Side-chain replacements in a minibinder against a bacterial helix-turn-helix transcriptional regulator

The target was a bacterial helix-turn-helix transcriptional regulator, with this sequence: MRKFIPAKKRVDVTPGESVRIIRELQGLTQTQLSEECGIPQTTISGIETGRVNLGVERAKTLATALHVHPAVLVFPGWQLESAA

The starting design was this 70-residue minibinder: SREIALLKETIAYLKRMIVEVKRRKRANPKSKRSGKEKRAEDRRLTKLLIFTQNKVAYLAAMLAVELANQ

The two are predicted to dock like this:
């Protein structure tokens, strides 16, 4: 594992863009993802374009359907708020 | 545990994606697209590569914390 702690490059990728990236990498249509997770296709489209907010509950639902840890879909900073 | 297993699986998946993105970056200059289209695709692939690499680093840090708490 590479150990680069302080000089991370940052990219402006929204949570919705993260959903689209992972969905497309897995070869899933929005309709197929909708069928797997129960979120309406139009809502998935809205999330991916940024018109609909990606909340914690939907982020968990999408991450489960996409078989990734939820942190992939949210910016890294949310994990830094834990008390550890 | 389920959390550790999911972190490991996600990291492995993203590492495979890094390999694939790098392959596409090498292939893009040789495509028959216009120069404008090639530059746009390279920017897209670079954004994807940085995104994926950063997520691997972040998830690896999360995994280390979870293992320490085991």
């Amino acid at each position: 594992m590479r150990k680069f702690i302080p000089a991370k490059k940052r990219v402006d990728v929204t949570p919705g863009e993260s959903v689209r990236i992972i969905r497309e990498l897995q070869g899933l249509t929005q309709t197929q993802l909708s069928e797997e997770c129960g979120i309406p296709q139009t809502t998935i489209s809205g999330i991916e374009t940024g018109r609909v907010n990606l909340g914690v509950e939907r982020a968990k639902t999408l991450a489960t359907a996409l078989h990734v840890h939820p942190a992939v879909l949210v910016f890294p900073g949310w994990q830094l708020e834990s008390a550890a | 545990s389920r959390e550790i297993a999911l972190l490991k699986e996600t990291i492995a998946y993203l590492k495979r994606m890094i390999v694939e993105v790098k392959r596409r970056k090498r292939a893009n200059p040789k495509s028959k697209r216009s120069g404008k289209e090639k530059r746009a695709e390279d920017r897209r692939l670079t954004k994807l590569l940085i995104f994926t690499q950063n997520k691997v680093a972040y998830l690896a840090a999360m995994l280390a914390v979870e293992l320490a708490n085991q």

Every structure, gain and loss described here was estimated by computation, and none was measured.

The first trial, K55W, was predicted to impair binding severely. In the starting design, Lys55 on the binder's second helix lay against the target's Val72 and hydrogen-bonded to the backbone of Ala71, Val72 and Val74. With tryptophan, the binder could not be placed reliably. A rigid double ring probably could not fit where the slender lysine had reached.

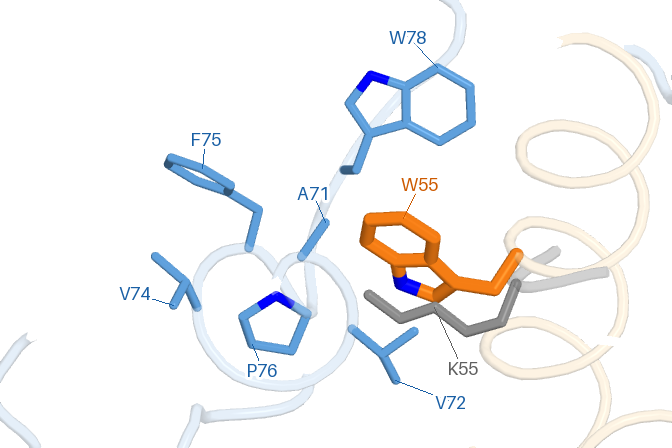
K55W is shown near target Ala71, Val72 and Val74, with the old side chain gray, the new one orange and the target's residues blue. Dashes in these pictures mark polar contacts in a single prediction; the description keeps to bonds found in a majority of the models.

The second trial, K55S/Y58L, was predicted to improve binding. The binder's Ser55 gave up the lysine's hydrogen bonds and only grazed target Val72. A turn along the helix, Tyr58 had touched target Ala71 and Pro76 and bonded to the Pro76 backbone, whereas Leu58 settled against Phe75 and Trp78. The binder's Phe51 and Leu59 also gained contact with target Val72. Better hydrophobic packing may have outweighed the lost bonds, though neither replacement could be credited alone. This became the current lead.

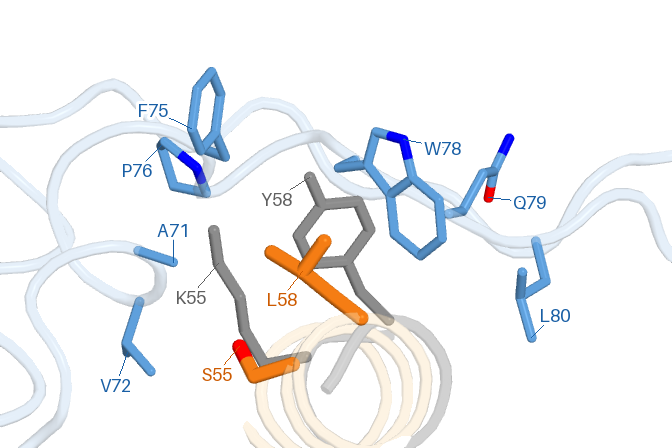
K55S/Y58L is shown with target Ala71, Val72, Phe75, Pro76 and Trp78.

Next came L6V/M62W, which was predicted to impair binding greatly. Leu6, on the binder's first helix, had rested on target Val68 and His69, and Met62, on the second, on target Ala71. The variant gave no dependable complex. Valine may have been too short or tryptophan too large, and the pairing left that open.

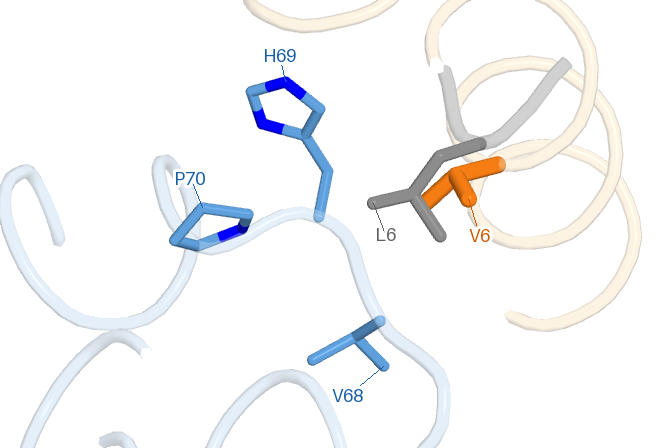
L6V is shown beside target Val68, His69 and Pro70.

L7Y was also predicted to impair binding sharply. The binder's Leu7 had leaned on target His69, and with tyrosine there the model found no convincing arrangement. Aromatic rings can stack on histidine, but this spot apparently lacked the room or the geometry.

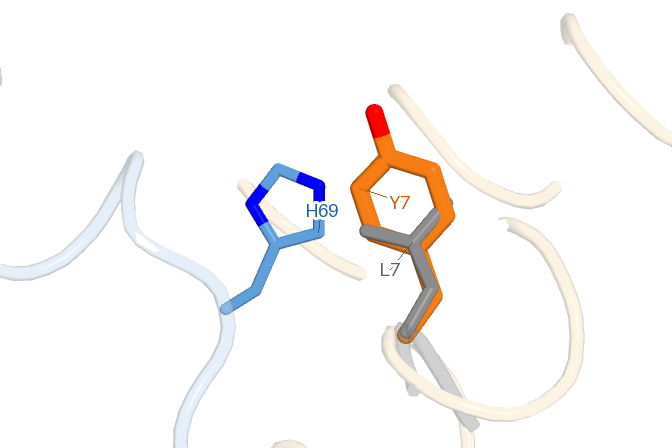
L7Y is shown next to target His69.

In the fifth trial, L7D/S55Y was predicted to impair binding heavily. Binder Leu7 had met target His69, and binder Ser55 had brushed Val72, but the variant's placement was too uncertain to yield contacts. Aspartate put a short, charged group in place of a hydrophobic one, while tyrosine brought a large ring to position 55, as tryptophan had. Either could have been responsible.

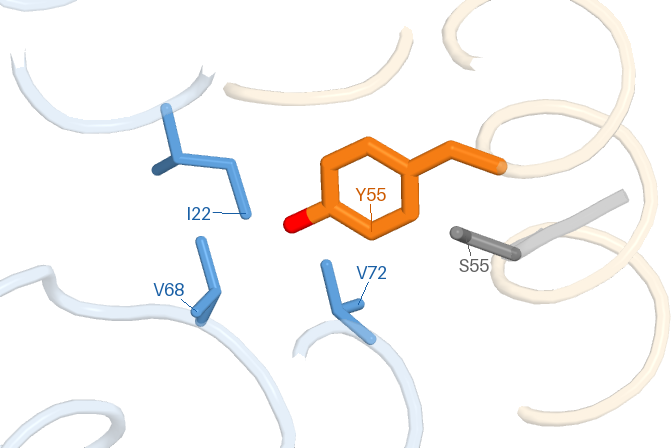
S55Y is shown among target Ile22, Val68 and Val72.

For E3H/A57W, the prediction was again greatly impaired binding. In the current lead, Glu3, near the start of the first helix, hydrogen-bonded to target His69, and Ala57, on the second, touched target Leu80. No trustworthy complex emerged. Losing an acidic partner for the histidine and crowding a small residue's site were both plausible causes.

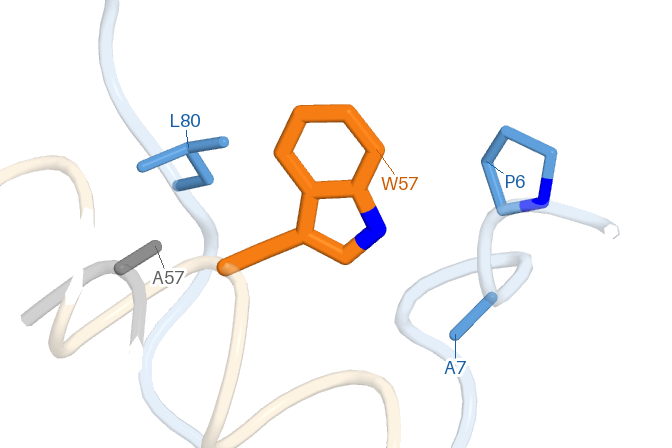
A57W is shown with target Pro6, Ala7 and Leu80.

The seventh trial, L6K/L7M, was predicted to impair binding. Both new side chains still reached target His69, but Lys6 lacked the leucine's contact with target Val68. Elsewhere, binder Tyr13 gained packing and a hydrogen bond with target Gln26, and binder Leu48 reached Ile21. Those additions did not compensate, perhaps because two flexible chains covered the target's loop less snugly than two leucines.

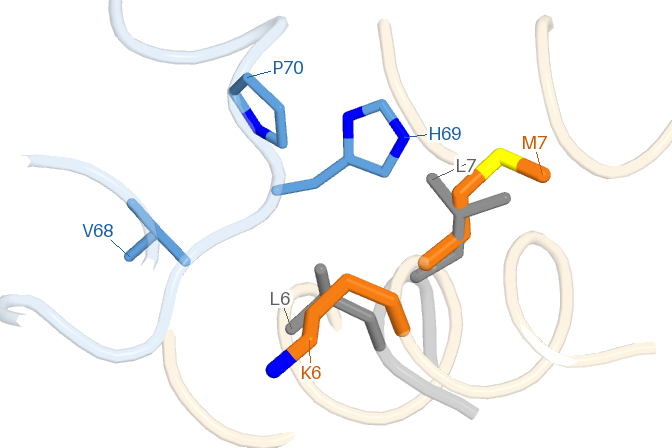
L6K/L7M is shown alongside target Val68, His69 and Pro70.

On its own, L6H was predicted to impair binding drastically. Where the binder's Leu6 had covered target Val68 and His69, histidine left no well-defined interface. This suggested that the position needed an aliphatic surface that a polar ring could not supply. The K55S/Y58L design remained the current lead.

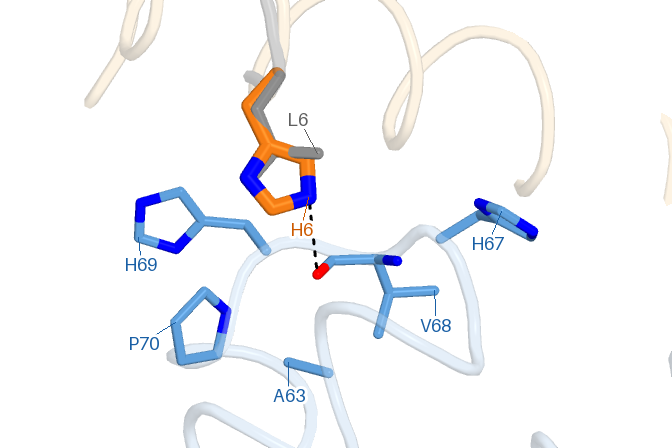
L6H is shown near target His67, Val68 and His69.

The ninth trial, M17Q, was predicted to improve binding greatly. Met17, on the binder's first helix, had lain against Leu25 on a target helix, and Gln17 did the same. Glutamine has a similar length and a polar tip, which might suit a partly exposed site, but the contacts did not explain so large a gain. The replacement was carried forward.

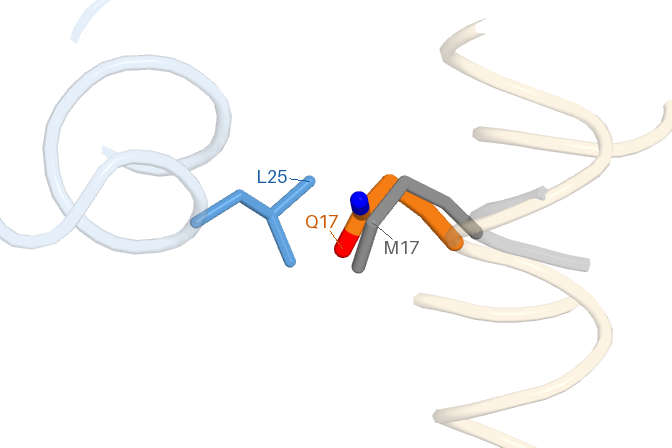
M17Q is shown beside target Leu25.

On that background, S55K/A60E was predicted to improve binding further. The binder's Ser55 had simply rested on target Val72, while the restored lysine kept that contact and hydrogen-bonded to the backbone of Ala71 and Val72. Binder position 60 had no lasting target contact as either alanine or glutamate. Meanwhile, the binder's Gln17 and Phe51 lost touch with target Leu25 and Val72, respectively, and its Lys47 lost a salt bridge to target Glu17. An amine meeting backbone carbonyls at the end of a helix was an attractive explanation for the gain, but an indirect effect of Glu60 could not be excluded. Both replacements joined the current lead.

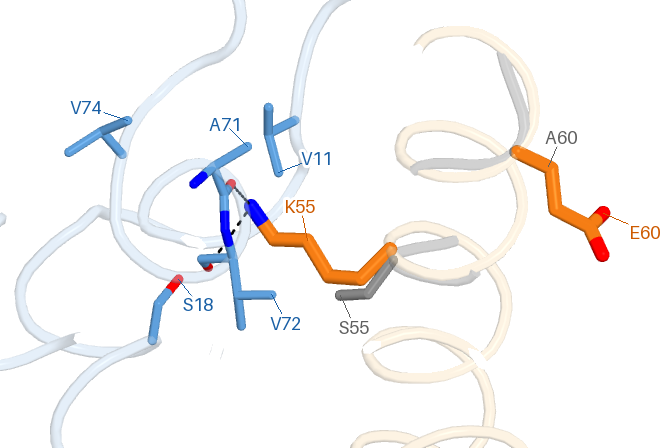
S55K/A60E is shown with target Ala71, Val72 and Val74, the old binder laid onto the new pose.

The eleventh trial, L48W/M62T, was predicted to impair binding. On the binder's second helix, Leu48 had touched target Leu25, and Trp48 spread across Ile21, Glu24 and Leu25. Binder Glu3 added packing against target His69, and binder Lys47 regained its salt bridge. However, Thr62 lost the methionine's contact with target Ala71, binder Lys55 lost its bond to that same residue, and binder Leu59 came away from target His69. Gains toward one end of the helix seemed to have cost more valuable contacts toward the other.

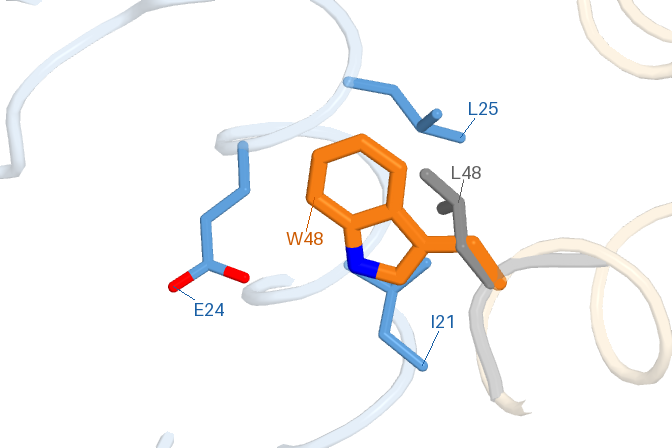
L48W is shown with target Ile21, Glu24 and Leu25, the old binder superimposed on the new pose.

T10I was predicted to impair binding severely. The binder's Thr10 had nestled against target Val68 and His69 and hydrogen-bonded to the His69 backbone. With isoleucine, no reliable binding mode appeared. Both side chains branch at the beta carbon, but isoleucine is larger and has no hydroxyl, so the site probably depended on a compact residue able to make that bond.

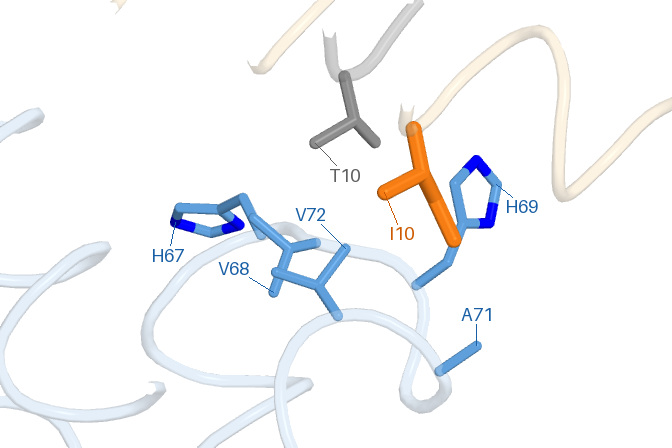
T10I is shown among target His67, Val68, His69 and Val72.

In the thirteenth trial, N54V was predicted to impair binding by a wide margin. Asn54, on the binder's second helix, had made only glancing contact with target Lys9, yet the valine variant could not be positioned with confidence. That faint contact did not account for the result, although valine's poor fit to helices may have contributed.

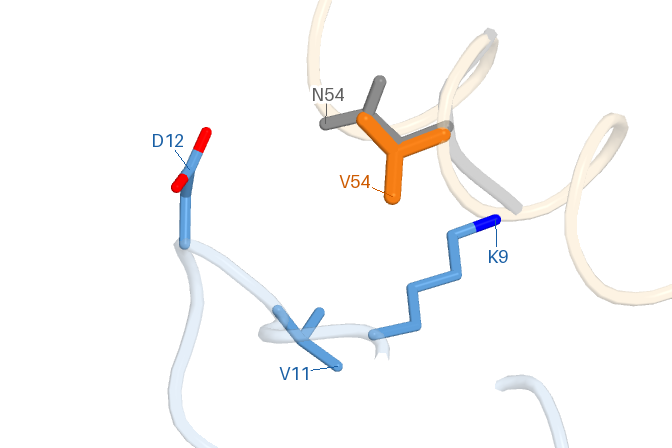
N54V is shown near target Lys9, Val11 and Asp12, the variant laid onto the earlier design's pose.

The pair N54E/K55V was likewise predicted to impair binding greatly. Binder Glu54 lay against target Arg10 and Phe75, where asparagine had only skimmed Lys9. Binder Val55 touched target Val72 and Phe75 but could not make the lysine's hydrogen bonds. The binder's Leu48 gained target Ile21, while its Phe51 lost Ile22. Since serine had been tolerated at position 55, the missing bonds were probably only part of the story, and valine's branching or the new negative charge may also have mattered.

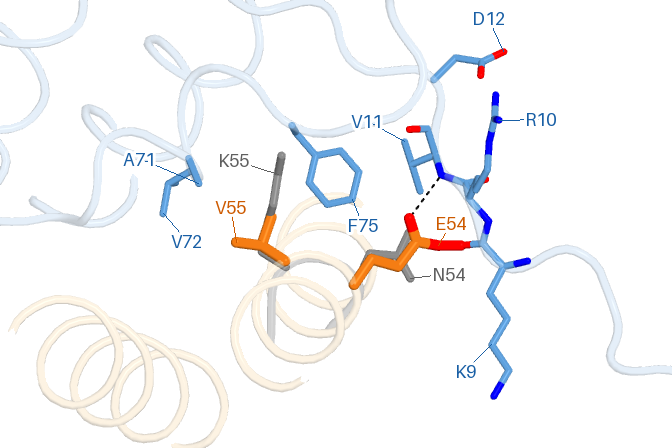
N54E/K55V is shown with target Lys9, Arg10, Val72 and Phe75.

Tested singly, K55F was predicted to impair binding steeply. Phenylalanine had no way to reproduce the bonds from binder Lys55 to the backbone of target Ala71 and Val72, and no credible complex was found. Together with the tryptophan and tyrosine variants, this pointed to a site too confined for an aromatic ring.

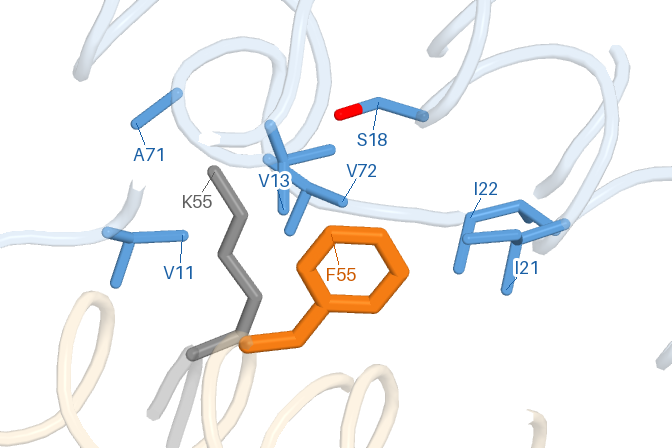
K55F is shown amid target Ser18, Ile22, Ala71 and Val72.

The sixteenth trial, F51W/L58Y, was predicted to impair binding. The binder's Phe51 had sat against target Val13, Ser18, Ile21 and Ile22. Trp51 kept all of these, adding Val72 and a hydrogen bond to Ser18. Binder Leu58 had by now only skirted target Ala71 and Pro76, whereas Tyr58 met Ala71, Phe75 and Glu81 and hydrogen-bonded to the glutamate. Against those gains, binder Leu59 lost target His69. The larger rings may have shifted the helix off that loop, though their effects could not be separated. Neither was kept.

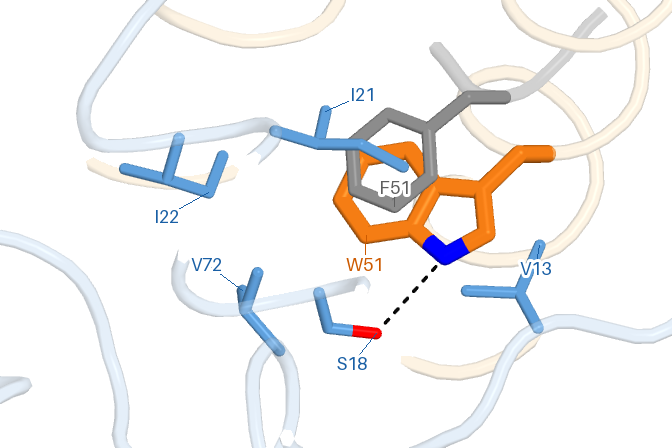
F51W is shown with target Val13, Ser18, Ile21, Ile22 and Val72.

The best design overall came from the tenth trial and had this sequence: SREIALLKETIAYLKRQIVEVKRRKRANPKSKRSGKEKRAEDRRLTKLLIFTQNKVALLEAMLAVELANQ

It differed from the start by M17Q/Y58L/A60E, position 55 having returned to lysine. Together, these replacements were predicted to improve binding greatly, and the interface was modelled with confidence.

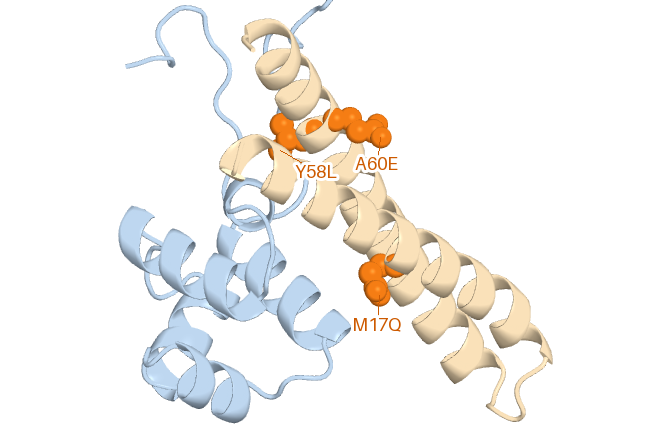
The whole final complex is shown with the target pale blue, the binder pale orange and the side chains that differ from the start as orange spheres.

What, then, did this target want from a binder? The predictions favored surrounding its Val68 and His69 loop. On the binder, that meant hydrogen bonds from Glu3 and a compact Thr10, leucines at positions 6, 7 and 59 against target His69, and Tyr13 against target Val68. Along the binder's second helix, they favored Phe51 on the largely hydrophobic patch around target Ile21 and Ile22, Leu48 on target Leu25, Met62 on target Ala71, and a slender Lys55 reaching the backbone of target Ala71 and Val72. They also preferred glutamine to methionine at binder position 17 and asparagine to valine at 54, for reasons the contacts left unclear, while Leu58 and Glu60 were supported only in paired replacements.

The predictions argued against aromatic rings at binder positions 6, 7 and 55, and against trading the threonine at 10 for isoleucine. They also disfavored the variants carrying tryptophan at 48 or 51, which added local contacts while giving up some of the hold on the target's His69 region.